# An antibody Fv against an acidic helical surface

An acidic protein surface poses a problem of compensation. Carboxylates are well solvated, so a binder that covers them must replace their water with hydrogen bonds or countercharges, while also fitting the hydrophobic side chains between them. Here that surface is a largely helical patch on a Bacillales nucleotidyltransferase substrate binding protein of the HI0074 family. All structures and outcomes below are computed predictions, with no binding measurements behind them.

Target sequence: MEALTIKQQHFLRQYKDWLDQVVEALALVVQFYRDGHEEQGDGLLSETIAGFERFGEENMTMRIIFGQEEERAQEWEQFQQHIYIGQDIPSLTDPIEKIAYITKETLPAFQRWRTIVEATLSET

Starting Fv: VH: QITLKESGPTLVKPTQTLTLTCTVSGFSLTRGIIHWIRQPPGKALEWLGVIFGGGITKYNAAFMSRLTITKDNSKNQVVLTMNNMDPVDTATYYCARNRPRHHGFDYWGQGTLVTVSS VL: DIQMTQSPSSLSASVGDRVTITCKASQDISSKLAWYQQKPGKAPKLLIYDASSRATGVPDRFSGSGYGTDFTFTISSLQPEDIATYFCQQSKSTPLTFGQGTKLEIK

Modelled complex:
Amino acid sequence: MEALTIKQQHFLRQYKDWLDQVVEALALVVQFYRDGHEEQGDGLLSETIAGFERFGEENMTMRIIFGQEEERAQEWEQFQQHIYIGQDIPSLTDPIEKIAYITKETLPAFQRWRTIVEATLSET
Amino acid sequence: QITLKESGPTLVKPTQTLTLTCTVSGFSLTRGIIHWIRQPPGKALEWLGVIFGGGITKYNAAFMSRLTITKDNSKNQVVLTMNNMDPVDTATYYCARNRPRHHGFDYWGQGTLVTVSS
Amino acid sequence: DIQMTQSPSSLSASVGDRVTITCKASQDISSKLAWYQQKPGKAPKLLIYDASSRATGVPDRFSGSGYGTDFTFTISSLQPEDIATYFCQQSKSTPLTFGQGTKLEIK
Repeated sequence: MEALTIKQQHFLRQYKDWLDQVVEALALVVQFYRDGHEEQGDGLLSETIAGFERFGEENMTMRIIFGQEEERAQEWEQFQQHIYIGQDIPSLTDPIEKIAYITKETLPAFQRWRTIVEATLSET
Repeated sequence: QITLKESGPTLVKPTQTLTLTCTVSGFSLTRGIIHWIRQPPGKALEWLGVIFGGGITKYNAAFMSRLTITKDNSKNQVVLTMNNMDPVDTATYYCARNRPRHHGFDYWGQGTLVTVSS
Repeated sequence: DIQMTQSPSSLSASVGDRVTITCKASQDISSKLAWYQQKPGKAPKLLIYDASSRATGVPDRFSGSGYGTDFTFTISSLQPEDIATYFCQQSKSTPLTFGQGTKLEIK
């Protein structure tokens, strides 16, 4: 068993709290698109995705927590692919397609990743 | 300096698969948006498809069944593959870039003429 | 698909003339329109993006206007080097579509 240090637990709690805010923001992005506020939806989505730059492959704490075991590293890599896809969504031409990508792929992937982060945080 | 350059065969037989490579420099494909466009001799430009920085692709429905766009970010290459070529596919093929949420292709390759004949 | 119709298909004008080319979209495309210049044997060159914004390095004599379905491209004082074919292009929806072009000749 690889127990998390107190600093790693604190970091992971902050990260999980950030993921909770992101999931709420994605729901708001979808609502902006449905209400015909495409520019506001694009802006919020772009800002939300950009917020993950500091939690990428270069972050040592993320690599220590999620990069050590093959299965968990694959789960983290799959989540990061959805971040890359998310950066493309504002550049699509059709708001209906933007909604479909978020509701069918992005939001489920972020919720799945949040569940993994919650499970990791529970391992004390 | 931003550049795009198309490369590949100039003569293809009917039914064969065309593979064209667009090599880019001066910007990162991880954020660049690359389109493929063709121009049959003496005719209007036709949009074929696009690949976005994150990897989303979109295709013109008229070509969708036989068209694939892929990329290799580390090699700065975007690849067009078009199956089952026909003489009507004879055209100059271009790759072109636009910036995110920008409506216009600001950089174009020089183009490559592909002739499809027996 | 959104059809782009240009007028005229060709025109001939003298150096110094004001030249106007129009482009009509079959559906509302807001301001998602570009104008290109293409010389024989060359790739298109972007002149105007987002209906009215001049691309980097494009002379002030080139301008664009319009919104919705009706767009206008203008050369305020025609120069000898402006002999080319000019195209509009919409980016509102896929497939992206181009006008058939206007061939500009100088008397």

The prefixes H: and L: mark the antibody's heavy and light chains, and residues without a prefix belong to the target. Numbering is sequential along each chain and follows no antibody scheme.

The starting interface centers on CDR-H2. The backbone of H:Gly54, H:Gly55 and H:Ile56 hydrogen-bonds to Asp88. H:Phe52 rests against Asp88, Ser91 and Leu92, while H:Ile56 lies across Ile85, Asp88, Leu92 and Tyr101. Around this center, H:Arg31 forms a salt bridge with Glu53, as does H:Lys58 with Glu97. H:Thr30 makes a backbone hydrogen bond to Gln87, and H:Arg101 leans on Asp42 and Pro90.

## The heavy-chain loops around Asp88 and Pro90

H:Phe52→Asn/H:Gly54→Ile/H:Gly55→Gln is inferior to the starting design by the score. The variant cannot be placed reliably on the target, so its contacts are unknown. It removes the ring lying over Ser91 and Leu92 and adds side chains where the backbone approaches Asp88. Either change could be responsible, and the starting design stays.

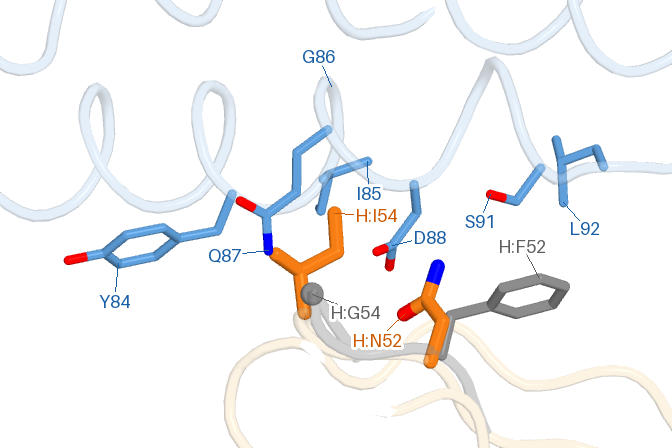
H:Gly54→Ile and H:Phe52→Asn are laid onto the earlier pose near Ile85, Asp88, Ser91 and Leu92, with old side chains gray, new ones orange and target residues blue. Dashes in these pictures mark polar contacts in a single prediction; the description keeps to bonds found in a majority of the models.

With H:Gly54→Ser/H:Arg101→Val/L:Lys92→Phe, computed binding goes down relative to the start. Again no dependable pose emerges. Valine probably lacks the reach that lets arginine meet Asp42 and Pro90, and serine may disturb the turn at Asp88, whereas L:Lys92 only grazes Thr93 to begin with. The effects cannot be separated.

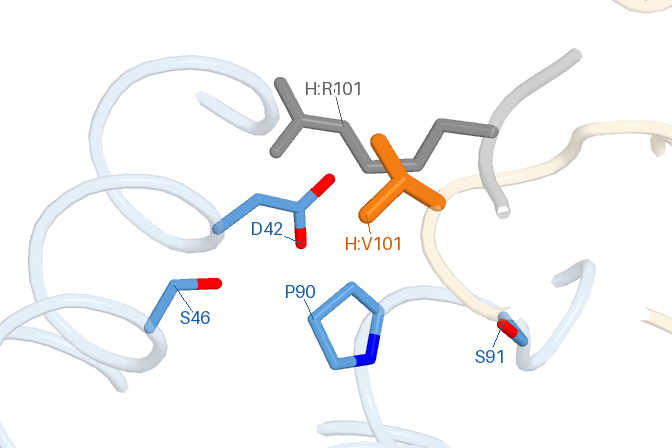
H:Arg101→Val is shown with Asp42, Ser46, Pro90 and Ser91.

## CDR-L3 and Thr93

L:Thr94→Asp is computed to be favorable and becomes the best design so far. Threonine only brushes Thr93, but aspartate settles against it and forms a hydrogen bond. This single mutation earns the credit, most likely because a carboxylate is a good acceptor for a neutral polar neighbor. Even on an acidic target, the local partner can matter more than the overall charge.

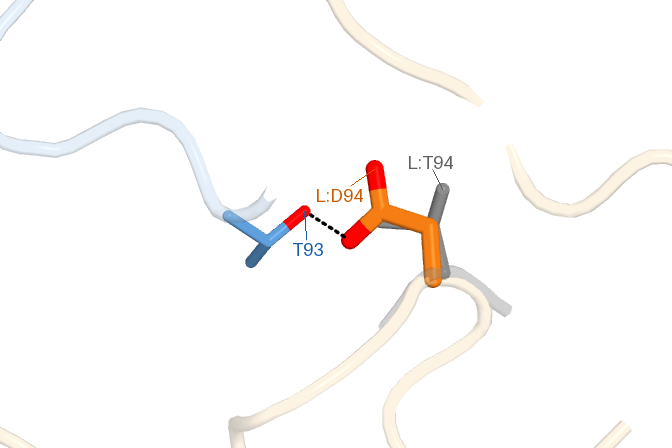
L:Thr94→Asp is shown beside the target's Thr93.

## The CDR-H2 turn and its flanking contacts

On the design carrying L:Asp94, H:Phe52→Leu has a strongly negative predicted effect. The model no longer finds a convincing arrangement of the complex. Leucine remains hydrophobic but lacks the broad, flat face that phenylalanine offers Asp88, Ser91 and Leu92. In this sequence background, the smaller side chain apparently gives too little support.

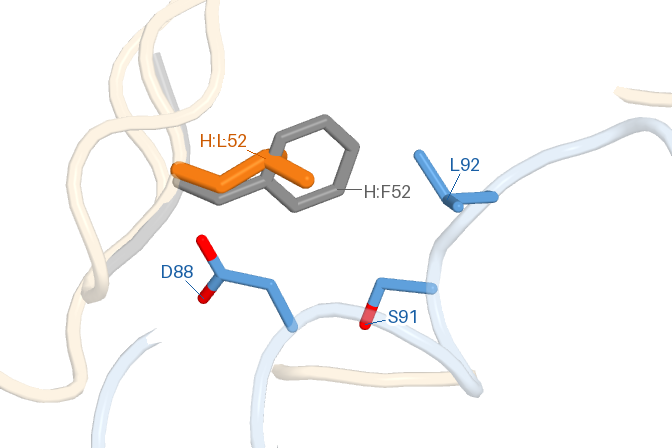
H:Phe52→Leu is shown against Asp88, Ser91 and Leu92.

H:Gly53→Asn/H:Ile56→Asn/L:Ser93→Thr makes the modelled interaction much weaker. In the best design so far, H:Gly53 also makes a backbone hydrogen bond to Asp88, H:Ile56 covers Ile85, Leu92 and Tyr101, and L:Ser93 hardly reaches Thr93. The variant's pose is uncertain, but a polar amide seems a poor match for that hydrophobic patch, and replacing the glycine may add to the cost.

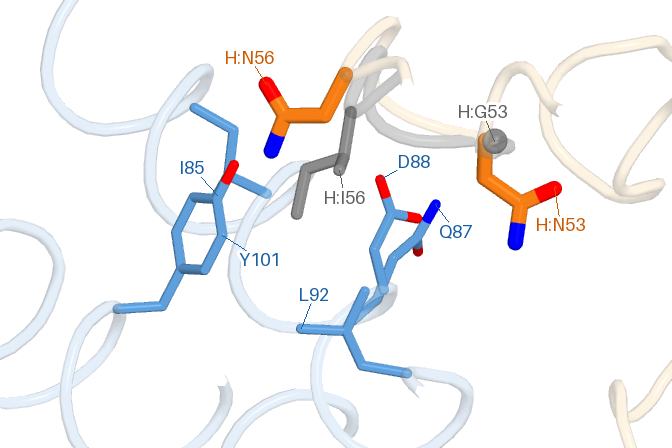
H:Ile56→Asn and H:Gly53→Asn are laid onto the earlier pose among Ile85, Gln87, Asp88, Leu92 and Tyr101.

H:Phe52→Tyr/H:Gly53→Leu/H:Gly54→Leu is far inferior by the score. There is no trustworthy pose to inspect. Tyrosine preserves the ring, so suspicion falls on the leucines, which replace glycines bonded to Asp88. The added hydroxyl could also be at fault, since it is not tested alone.

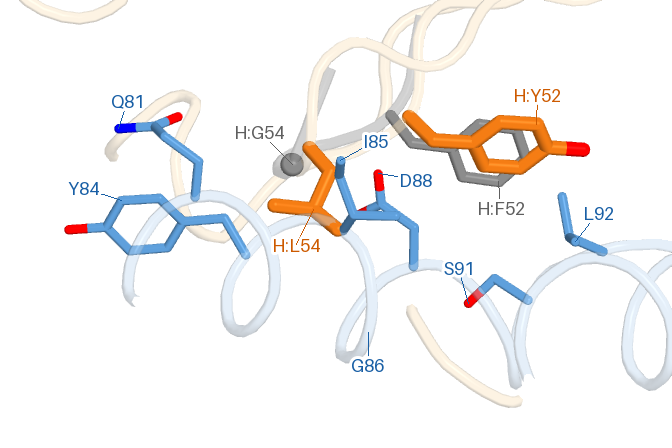
H:Gly54→Leu and H:Phe52→Tyr are superimposed on the earlier pose near Tyr84, Ile85, Asp88, Ser91 and Leu92.

H:Gly53→Lys alone sends computed binding sharply down. A lysine near Asp88 might look attractive, yet a well-defined complex with a backbone bond to that residue gives way to an unresolved one. Glycine allows close approach and backbone angles that other residues find costly, which probably matters more here than complementary charge.

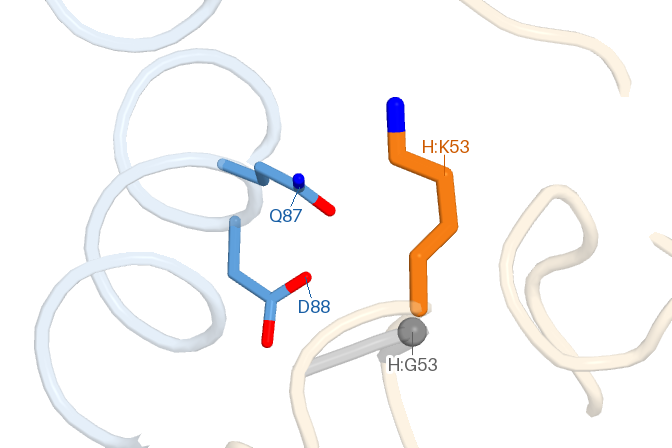
H:Gly53→Lys is shown next to Gln87 and Asp88.

H:Phe52→Arg/H:Gly54→Thr/H:Arg101→His is computed to be highly unfavorable. In the best design so far, H:Arg101 has a backbone hydrogen bond to Ser91 as well as its contacts with Asp42 and Pro90. Histidine is shorter and mostly neutral, while the other mutations put a charge in place of the ring and a branched residue in the turn. With no reliable placement, any of these remains a plausible cause.

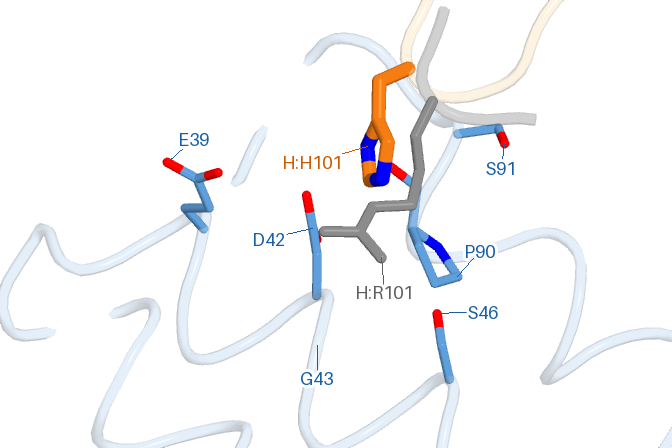
H:Arg101→His is laid onto the earlier pose near Glu39, Asp42, Pro90 and Ser91.

For H:Arg31→Phe/H:Phe52→Lys/L:Asp94→Ala, the predicted effect is large and negative. The variant gives up the charge that pairs with Glu53, the ring over Ser91 and Leu92, and the carboxylate at Thr93. Its binding mode is undetermined, perhaps because separate parts of the interface lose their partners together.

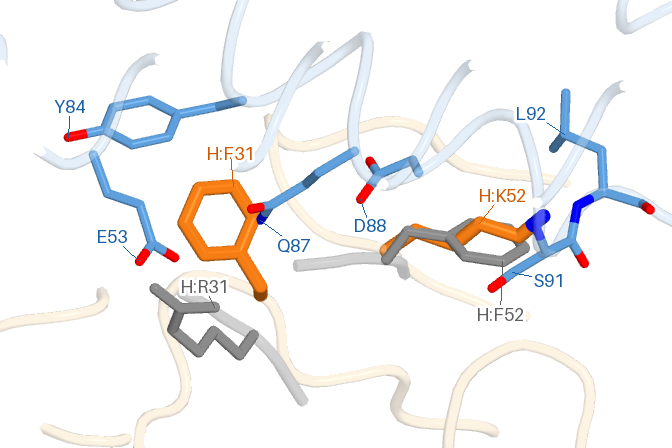
H:Arg31→Phe and H:Phe52→Lys are superimposed on the earlier pose with Glu53, Asp88, Ser91 and Leu92.

The modelled interaction also gets much weaker with H:Gly55→Tyr/H:Ile56→Lys/L:Asp94→Gln. No clear pose results. Likely liabilities are a bulky ring in the turn around Asp88, a charge against Ile85 and Tyr101, and a longer, neutral side chain facing Thr93, though their shares are unknown.

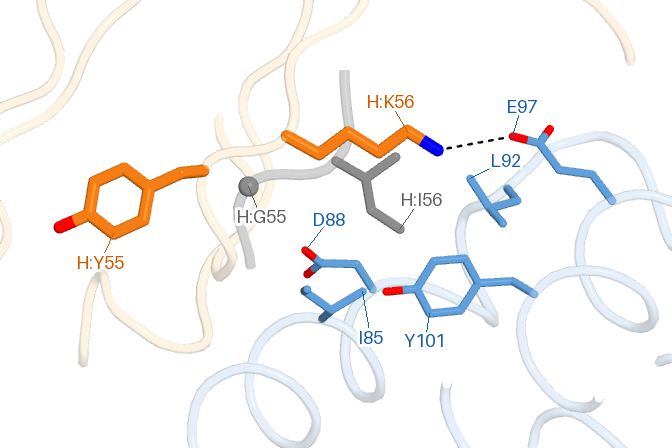
H:Ile56→Lys and H:Gly55→Tyr are shown with Ile85, Asp88, Leu92, Glu97 and Tyr101.

H:Gly54→Tyr by itself is computed to be strongly unfavorable. The glycine's backbone bonds to Asp88, and with tyrosine there the Fv has no well-defined position. As at H:Gly53, the turn seems to need glycine's small size or conformational freedom. The best design so far still differs from the start only by L:Asp94.

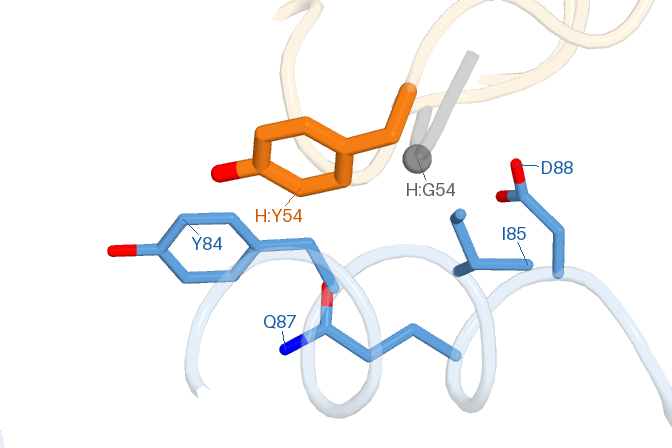
H:Gly54→Tyr is shown near Tyr84, Ile85, Gln87 and Asp88.

## The rim at Glu53

H:Arg31→Lys/H:Thr57→Ile/L:Ser31→Asn is far superior by the score, and all three mutations are carried forward. Lysine keeps the salt bridge that arginine makes with Glu53. The other two positions have no persistent target contact before or after, and a salt bridge between L:Lys32 and Glu38 is actually lost. The contacts therefore do not explain the gain. An indirect effect on loop conformation is possible, as H:Ile57 lies between two contacting residues, but no mutation can be singled out.

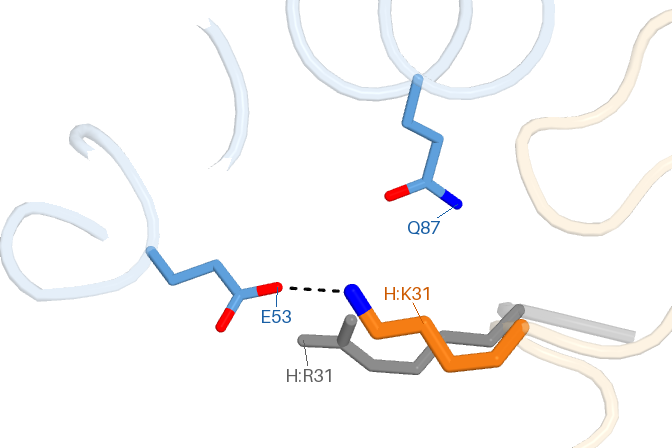
H:Arg31→Lys is shown with Glu53 and Gln87.

## CDR-H3 and the neighbors of Ser91

Against this new best design, H:Ile33→Asn/H:Arg101→Gly/H:His103→Asn lowers computed binding. H:Asn33 only skims Ser91, like the isoleucine it replaces, and neither H:His103 nor H:Asn103 engages the target steadily. H:Gly101 loses arginine's packing against Asp42 and Pro90 and its backbone bond to Ser91, retaining just a marginal contact with the serine. That is the visible loss, though it need not be the whole cause.

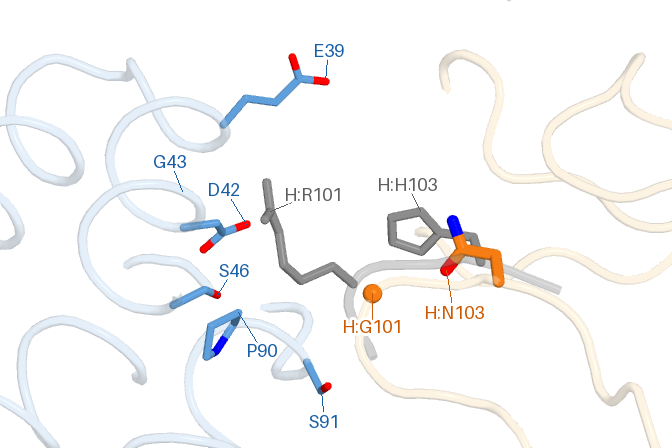
H:Arg101→Gly and H:His103→Asn are shown with Glu39, Asp42, Pro90 and Ser91.

H:His103→Asn on its own has a negative predicted effect and is not kept. Neither side chain makes a lasting target contact, so the interface offers no direct explanation. The result does caution against blaming the preceding loss entirely on H:Gly101.

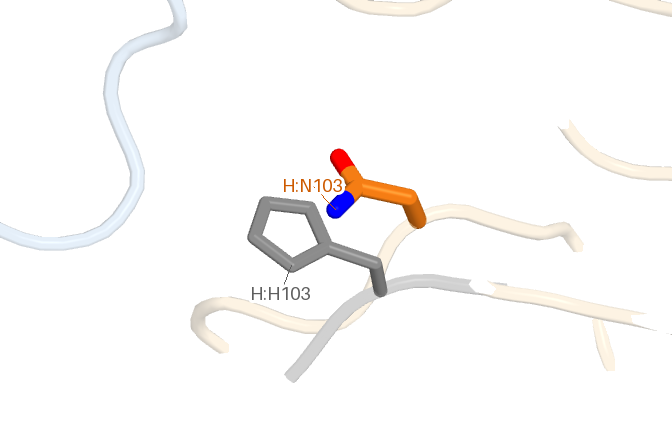
H:His103→Asn is shown with no target residue close enough to be drawn.

With H:Ile33→Asn/H:Phe52→Leu/H:His103→Asn, computed binding goes up, and the variant becomes the best design so far. H:Asn33 now hydrogen-bonds to Ser91, which isoleucine scarcely reaches. H:Leu52 stays against Asp88 and Ser91 but lacks phenylalanine's contact with Leu92. H:Ile56 also leaves Leu92, and H:Arg101 loses its backbone bond to Ser91.

Two of these mutations are unfavorable when tried alone, so context evidently matters. Perhaps leucine leaves room for H:Asn33 to reach Ser91, since that bond is absent in the variant with H:Phe52 and H:Gly101. However, the lone leucine mutation precedes H:Lys31, H:Ile57 and L:Asn31, which may also help the design tolerate it.

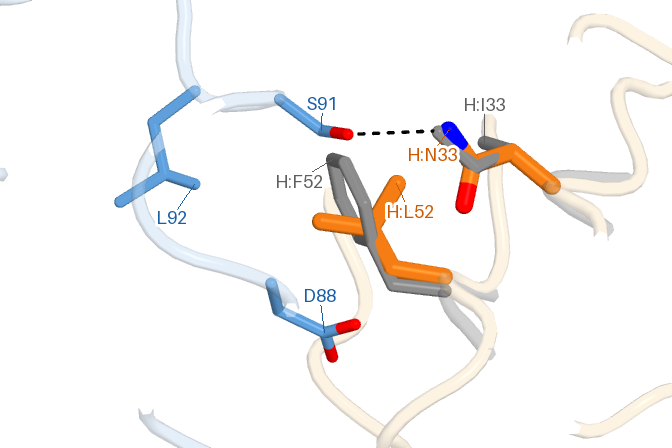
H:Phe52→Leu and H:Ile33→Asn are shown beside Asp88, Ser91 and Leu92.

## The whole interface

That last variant is the best overall, far superior to the start by the score and with a confidently predicted interface. It carries H:Arg31→Lys/H:Ile33→Asn/H:Phe52→Leu/H:Thr57→Ile/H:His103→Asn/L:Ser31→Asn/L:Thr94→Asp.

Final Fv: VH: QITLKESGPTLVKPTQTLTLTCTVSGFSLTKGNIHWIRQPPGKALEWLGVILGGGIIKYNAAFMSRLTITKDNSKNQVVLTMNNMDPVDTATYYCARNRPRHNGFDYWGQGTLVTVSS VL: DIQMTQSPSSLSASVGDRVTITCKASQDISNKLAWYQQKPGKAPKLLIYDASSRATGVPDRFSGSGYGTDFTFTISSLQPEDIATYFCQQSKSDPLTFGQGTKLEIK

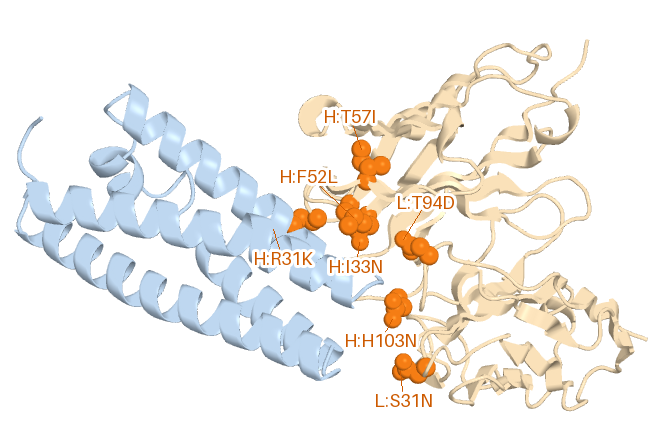
The final complex is shown with the target pale blue, the binder pale orange and side chains that differ from the start as orange spheres.

The predictions favor a binder that holds Asp88 through the backbone of H:Gly53, H:Gly54, H:Gly55 and H:Ile56, with hydrophobic side chains on either side. H:Ile56 covers Ile85 and Tyr101, while H:Phe52 or, in the final context, H:Leu52 lies over Asp88 and Ser91. Basic residues suit the acidic rim: H:Lys31 at Glu53, H:Lys58 at Glu97 and against Leu92, and the long H:Arg101 along Asp42 and Pro90. Short polar side chains suit the neutral polar sites, with L:Asp94 at Thr93 and, given suitable neighbors, H:Asn33 at Ser91.

The clearest thing to avoid is a side chain in the glycine turn. Every variant that adds one is computed to be unfavorable, although only H:Gly53 and H:Gly54 are tested alone. The predictions also disfavor polar or charged replacements for H:Phe52 and H:Ile56, and shorter ones for H:Arg101, but that evidence comes only from combined mutations.